# Side-chain substitutions in a minibinder against a DUF4440 protein

The target was a DUF4440 domain-containing protein from Xanthobacteraceae.

Target sequence: MSDKAPADDDRTGDSRADDLAGVETAERRLRDAALHGDVAALDELLADDLIFVDQTGQFLSKEDDLAMHRTGALKLGALRFSDYRLRLLSPGVVLVVLRADASGRAAGEPFDAALRFSRVWRFEAGRWRVASAHSTFIA

Starting binder sequence: SLSEEERREIIREVQEFRAEARGADLDLEELFERKREAIYEIARRYGDEESRREARNLAVIYLIPLGF

This is the structural model for those sequences.
Amino acid sequence: MSDKAPADDDRTGDSRADDLAGVETAERRLRDAALHGDVAALDELLADDLIFVDQTGQFLSKEDDLAMHRTGALKLGALRFSDYRLRLLSPGVVLVVLRADASGRAAGEPFDAALRFSRVWRFEAGRWRVASAHSTFIA
Amino acid sequence: SLSEEERREIIREVQEFRAEARGADLDLEELFERKREAIYEIARRYGDEESRREARNLAVIYLIPLGF
Repeated sequence: MSDKAPADDDRTGDSRADDLAGVETAERRLRDAALHGDVAALDELLADDLIFVDQTGQFLSKEDDLAMHRTGALKLGALRFSDYRLRLLSPGVVLVVLRADASGRAAGEPFDAALRFSRVWRFEAGRWRVASAHSTFIA
Repeated sequence: SLSEEERREIIREVQEFRAEARGADLDLEELFERKREAIYEIARRYGDEESRREARNLAVIYLIPLGF
């Protein structure tokens, strides 16, 4: 029998392209939030159960990370992400690997560093959040 | 500038400091003040500006979590 008219928008989409585009947008928002110390945005972008391993191999909680920005213990003057590699691991789960070049002040002292980040983004409750992050120095 | 050996020693010293500080029951503000003091002490060991700047940077990036 004749088919119904096709739906105009497919909002069921956790399609591959939608997930990758959503994470690309979330990564830009994360970079801007970190650069400007936007704790409210960081709170939205980080999962409550975040497992973060910093550049020296130490664990940090979400609250530890938020506190660094909130108190100004980490205050960025420049932050650039490049060399992106994105992989859809499953619907709503995206791996991002990137290079971060950062400078600013940490504990009141000037610094600069280049880091390789690996992040797992998870779609939950209508938004993308970082569930896991690990960084290391780029030699 | 710093020799390779000097860089390795700074990194080892800072990582040992961080491991010891993690075992202490300190709040974040007290912990960062102690880290600031450690960075200062390491940097002032070097008289020439280039070595001091390099030592400071190594101490900072190995001591302070860089979350972004």

All structures and binding outcomes described here were predicted by computation, not measured.

## Arginines on the binder's helices

The first design placed alanine instead of Arg53, a residue of the binder's third helix with no stable contact to the target. Predicted binding was essentially unchanged. Alanine made no lasting contact either, suggesting that the position lay outside the working interface. The starting sequence remained the current lead.

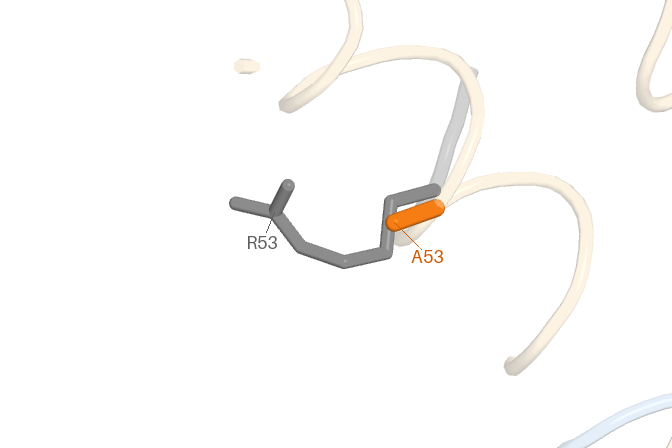
Alanine in place of Arg53, with the old side chain in gray and the new one in orange; target residues, blue in these close-ups, are too distant to appear. In every panel, a dashed line is a polar contact in that particular model; some don't hold up in repeat predictions, and the text doesn't count them.

The next design carried aspartate in place of Arg36, which reached from the second helix to hydrogen-bond with the backbone of target Ala107. It performed about as well as the lead in silico and was not kept. The hydrogen bond disappeared, and the aspartate sat near the like charge of target Glu109. Neither change appeared to cost much in this setting.

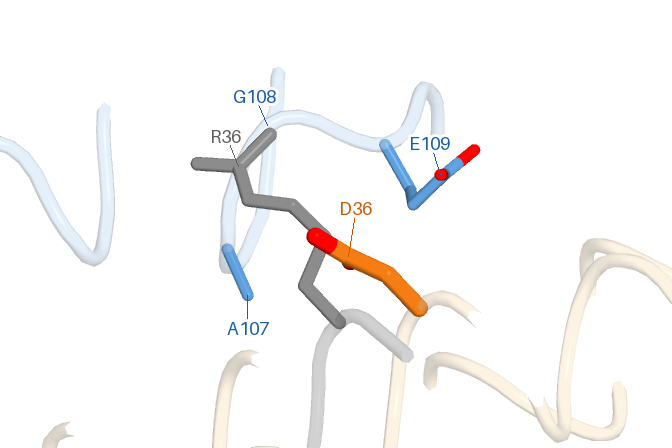
Aspartate in place of Arg36, with target Ala107, Gly108 and Glu109.

In the first helix, asparagine was tried in place of Arg18, a hydrogen-bond partner of target Thr56. This design was predicted to bind better and became the current lead. Asn18 had no persistent contact of its own, but binder Arg22 now packed against target Gln58, and binder Arg36 against target Ala107. The benefit may have been indirect, with removal of a long side chain allowing other residues to settle.

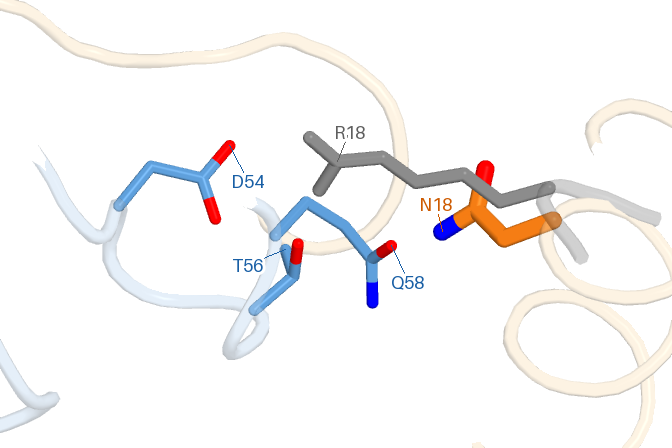
Asparagine in place of Arg18, with target Asp54, Thr56 and Gln58.

Glutamate was then introduced in place of Arg56, a third-helix residue that lay against target Glu109 and Pro110 and formed a salt bridge with the former. The design underperformed the lead in silico and was set aside. Glu56 still touched Glu109 but no longer reached Pro110. Exchanging an attractive charge pair for a repulsive one probably accounted for the decline.

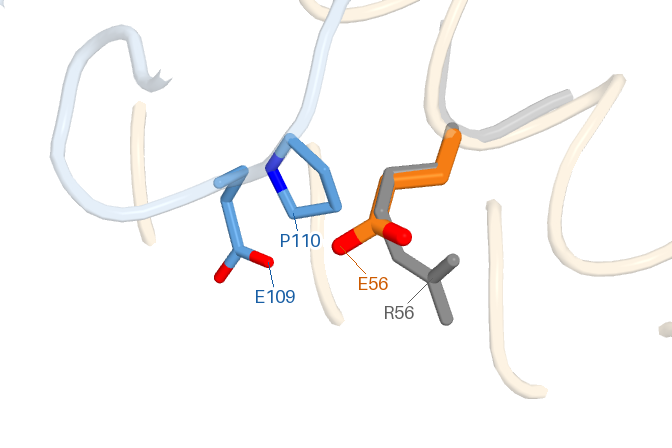
Glutamate in place of Arg56, with target Glu109 and Pro110.

## The C-terminal loop and nearby helical positions

In the binder's C-terminal loop, Leu66 packed against target Gln55, Phe111 and Leu115 and made a backbone hydrogen bond to Gln55. With tryptophan in its place, the design was predicted to bind far worse and was rejected. The indole touched target Leu74, Ala102, Phe111, Ala113 and Leu115, but the bond to Gln55 was gone. Also lost were the hydrogen bonds from binder Arg22 to target Gln58 and from binder Gly67 to target His69, and the contact of binder Phe68 with target Leu76. The ring seemed to fit this hydrophobic site only by displacing the loop.

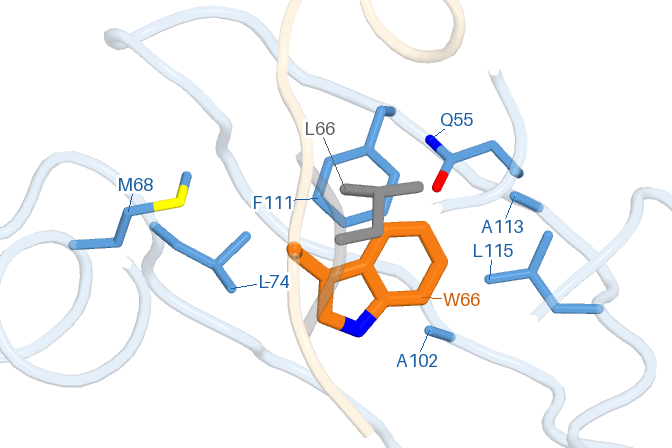
Tryptophan in place of Leu66, among target Gln55, Leu74, Ala102, Phe111, Ala113 and Leu115.

The following design combined methionine in place of Arg22 with glycine in place of Tyr62. Arg22 had packed against and hydrogen-bonded to target Gln58, while Tyr62, at the end of the third helix, had rested on target Phe137. The pair left predicted binding about level, and the lead stood. Met22 made no stable contact, and Gly62 only grazed target Thr56 and Phe137. Neither original side chain appeared essential, although their separate effects were not resolved.

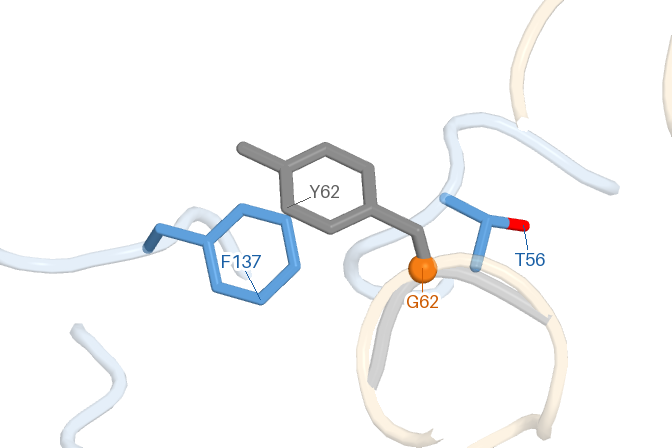
Glycine in place of Tyr62, with target Thr56 and Phe137.

Leucine was next tested in place of the terminal Phe68. The phenyl ring had occupied a pocket lined by target Leu76, Leu79, Ala100, Ala102, Leu115 and Phe117, and the residue's backbone had hydrogen-bonded to target Arg119. In silico the design matched the lead, without replacing it. Leu68 lay instead against target Leu46, Phe52 and Ala133, with a backbone hydrogen bond to target Asp65. Binder Pro65 lost contact with target Asp54, and binder Gly67 its bond to target His69. An alternative hydrophobic resting place for the terminus may have offset these losses.

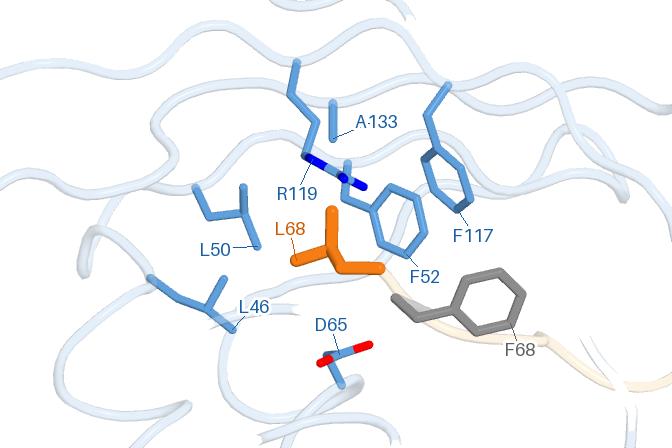
Leucine in place of Phe68, with target Leu46, Phe52, Asp65, Phe117, Arg119 and Ala133.

Another design had phenylalanine in place of Pro65, a loop residue packed against target Asp54, Leu60 and Met68. It was predicted to bind worse and was dropped. Phe65 retained those partners and added target Phe52 and Asp65, while binder Arg22 parted from target Gln58. The wider contact may not have compensated for losing proline, whose compact ring restricts the backbone and could hold the loop in shape.

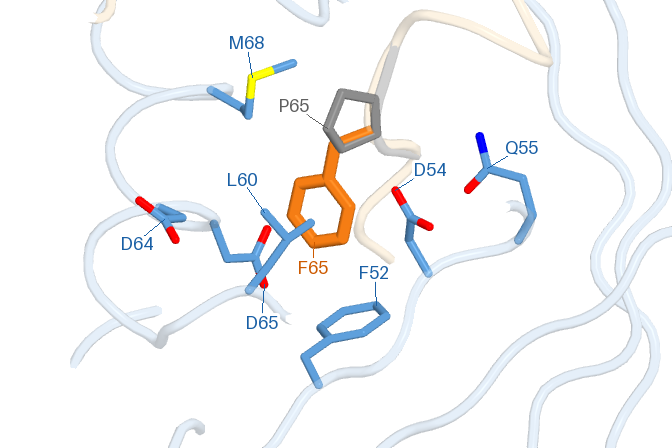
Phenylalanine in place of Pro65, with target Phe52, Asp54, Leu60, Asp65 and Met68.

Further along the loop, arginine was put in place of Gly67, whose backbone hydrogen-bonded to target His69. This design underperformed in silico, leaving the lead unchanged. Arg67 packed against target Phe52 and Asp65, formed a salt bridge with Asp65 and hydrogen-bonded to the backbone of target Ser61, but the His69 bond was lost. Confining a long, charged side chain in partly hydrophobic surroundings may have cost more than the new interactions returned.

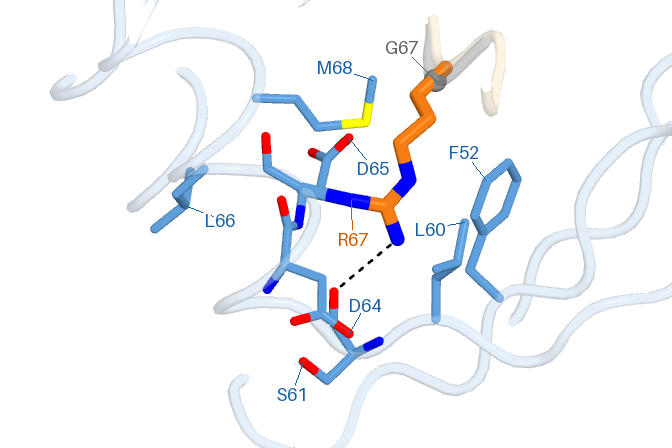
Arginine in place of Gly67, with target Phe52, Leu60, Ser61, Asp65 and Met68.

Valine was then examined in place of Leu66, the binder residue set against target Gln55, Phe111 and Leu115. Predicted binding was far worse, and the substitution was discarded. Val66 kept the same partners and the backbone bond to Gln55, so its own contacts did not explain the result. As with tryptophan, however, binder Arg22 and Gly67 lost their hydrogen bonds, and binder Phe68 left target Leu76, this time gaining target Leu30, Leu46 and Leu50. Both a larger and a smaller side chain had thus disturbed the terminus, suggesting that leucine's particular shape positioned the loop.

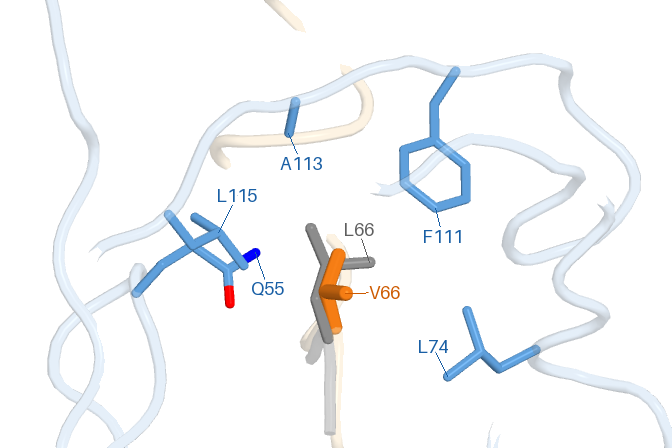
Valine in place of Leu66, with target Gln55, Leu74, Phe111, Ala113 and Leu115.

A further design paired serine in place of Tyr62 with proline in place of Gly67, altering the residues that met target Phe137 and His69, respectively. It performed on a par with the lead in silico and was not adopted. Pro67 preserved the backbone bond to His69 and packed against target Phe52, Leu60, Asp65, Met68 and Leu74, whereas Ser62 only brushed target Thr56 and Phe137. Binder Asn18 took over from Arg22 in bonding to target Gln58, and binder Arg56 lost its packing against target Glu109. The gains and losses may have cancelled.

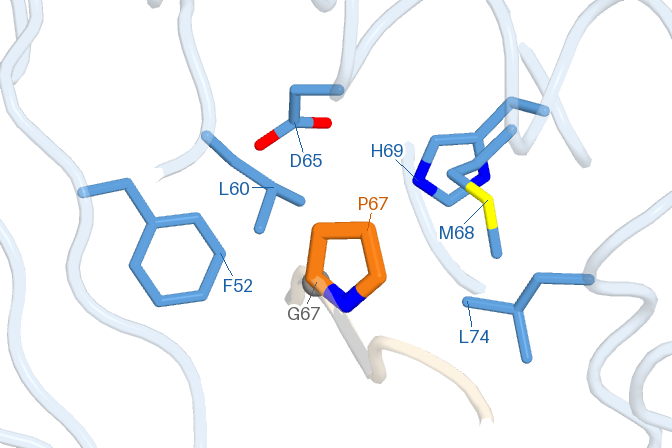
Proline in place of Gly67 in the Ser62 design, with target Phe52, Leu60, Asp65, Met68, His69 and Leu74.

The same two positions, facing target Phe137 and His69, next received histidine in place of Tyr62 and proline in place of Gly67. This combination outperformed the lead in silico, and both substitutions were carried forward. Pro67 made the same contacts as in the preceding design, and His62 maintained the packing on Phe137. Binder Arg22 lost its hydrogen bond to target Gln58, and binder Pro65 its contact with target Asp54. Alongside Pro67, histidine therefore served better than serine, plausibly because its ring could still rest on Phe137. Proline may have added compact packing and rigidity, but neither substitution was tested alone.

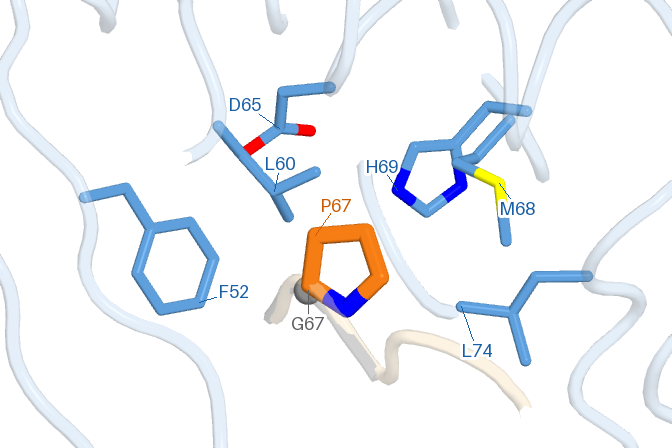
Proline in place of Gly67 in the His62 design, with target Phe52, Leu60, Asp65, Met68, His69 and Leu74.

## Around the target's Ala106–Phe111 loop

Tyr40, in the binder's second helix, had no lasting contact with the target. A design with arginine in its place was predicted to bind better and became the current lead. Arg40 packed against target Glu109 and formed a salt bridge with it. Binder Arg36 shifted its packing from target Ala107 to Glu109, and binder Arg22 regained its hydrogen bond to target Gln58. Bringing further positive charge to this acidic residue was the likely source of the gain.

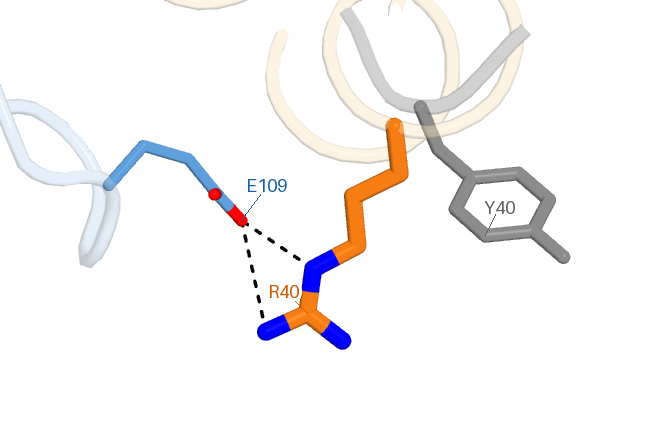
Arginine in place of Tyr40, with target Glu109.

On the same helix, leucine was tried in place of Phe32, which leaned on target Met68. The prediction showed no appreciable change, and phenylalanine was retained. Leu32 made only glancing contact with target Ala73 and Ala107, while binder Arg36 recovered its packing on Ala107. The aromatic contact with Met68 seemed to contribute little.

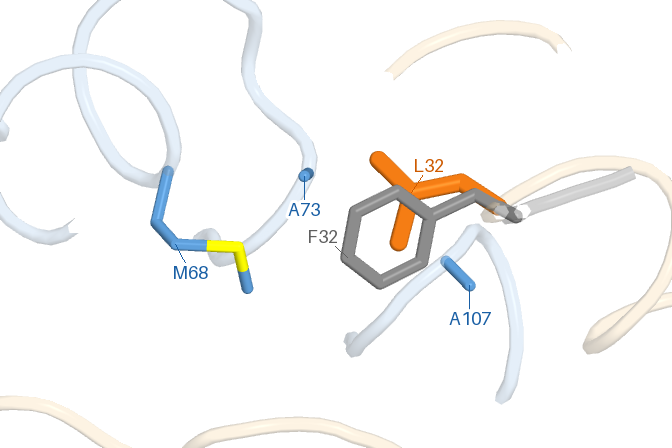
Leucine in place of Phe32, with target Met68, Ala73 and Ala107.

Methionine was then used in place of Arg56, which in the current lead formed a salt bridge with target Glu109 and packed on target Pro110. The design was predicted to bind worse and was not pursued. Met56 touched Glu109 without pairing with its charge, and binder Ile39 and Arg40 no longer packed against that glutamate. Together with the earlier glutamate substitution, this suggested that position 56 needed positive charge, beyond simply a long side chain.

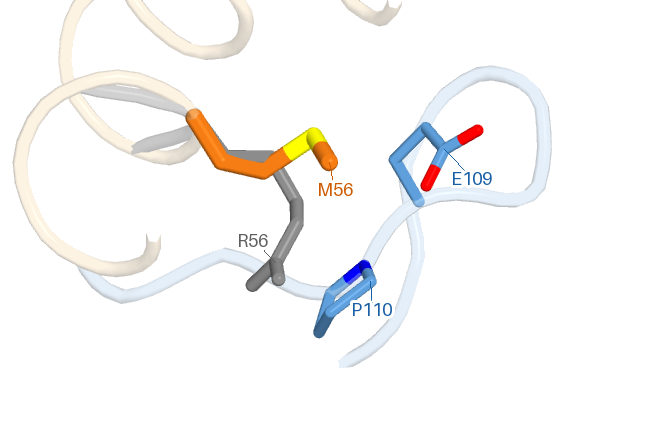
Methionine in place of Arg56, with target Glu109 and Pro110.

The next design joined isoleucine in place of Arg36 with methionine in place of Ile64. Arg36 by now packed against target Glu109 and formed a salt bridge with it. Ile64, in the binder's loop, lay on target Ala106 and Ala107, with a backbone hydrogen bond to target Gln55. The design underperformed in silico, and neither substitution was kept. Met64 reproduced the isoleucine's contacts, but Ile36 touched only Ala107, and binder Arg40 lost its packing on Glu109. Weakening the arginine cluster was a possible cause, yet aspartate had been tolerated at position 36 in the starting design, and a cost from Met64 could not be excluded.

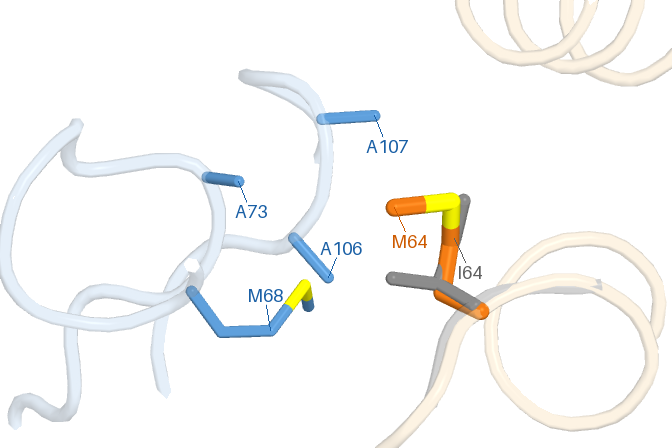
Methionine in place of Ile64, with target Met68, Ala73, Ala106 and Ala107.

Beside that position, glutamate was introduced in place of Pro65, which now packed against target Leu60 and Met68. Predicted binding was worse, so the lead was retained. Glu65 touched target Leu60 and Asp54, bringing its negative charge close to the aspartate's. Binder Pro67 lost its packing on Leu60, and binder Arg36 its packing on target Glu109. Repulsion probably contributed, but uncharged phenylalanine had also underperformed here, pointing to a preference for proline itself.

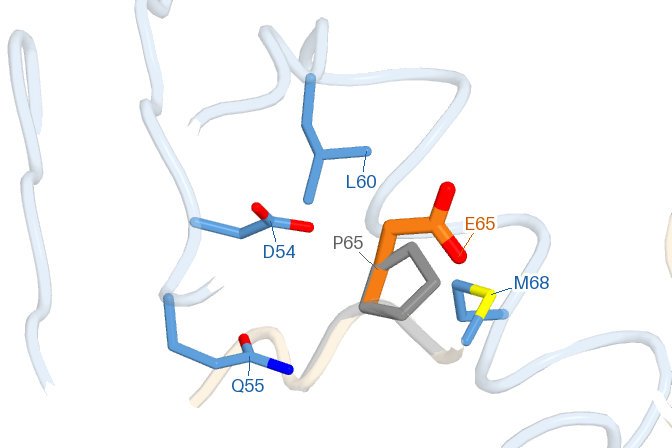
Glutamate in place of Pro65, with target Asp54, Gln55, Leu60 and Met68.

## The resulting design

The best design overall carried asparagine in place of Arg18, arginine in place of Tyr40, histidine in place of Tyr62 and proline in place of Gly67. It was predicted to bind far better than the starting design, and its interface was modelled with confidence.

Final binder sequence: SLSEEERREIIREVQEFNAEARGADLDLEELFERKREAIREIARRYGDEESRREARNLAVIHLIPLPF

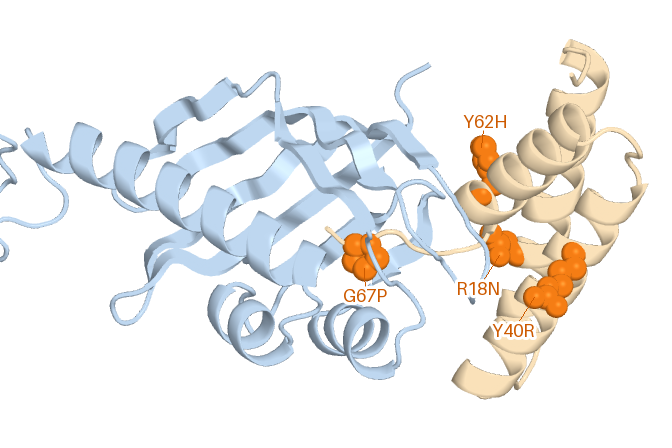
The final complex, with the target in pale blue, the binder in pale orange and the side chains that differ from the start as orange spheres.

## What the target wants from a binder

The predictions favored a precisely shaped, hydrophobic C-terminal loop. Binder position 66 was the most sensitive tested and called for leucine against target Gln55, Phe111 and Leu115. Proline was preferred at position 65, against target Leu60 and Met68. Proline also suited position 67, where it kept the backbone bond to target His69, when accompanied by a histidine at position 62 resting on target Phe137. The terminal position accepted phenylalanine or leucine, each on a different hydrophobic surface. Binder Ile61, Ile64 and Leu66 held target Gln55 through backbone hydrogen bonds, and Val60 and Ile61 covered target Phe111, although positions 60 and 61 were never varied.

The predictions also favored positive charge around target Glu109, supplied by arginines at binder positions 40 and 56 and, less certainly, 36. Positions 22, 32 and 53 appeared tolerant, and asparagine was preferred to arginine at position 18. The changes to avoid, by these predictions, were enlarging or shortening Leu66, putting a bulky or acidic residue at position 65, placing arginine at position 67, and neutralizing or reversing the charge of Arg56. In the loop, additional contacts did not by themselves improve predicted binding; a close fit that preserved the backbone hydrogen bonds appeared to matter more.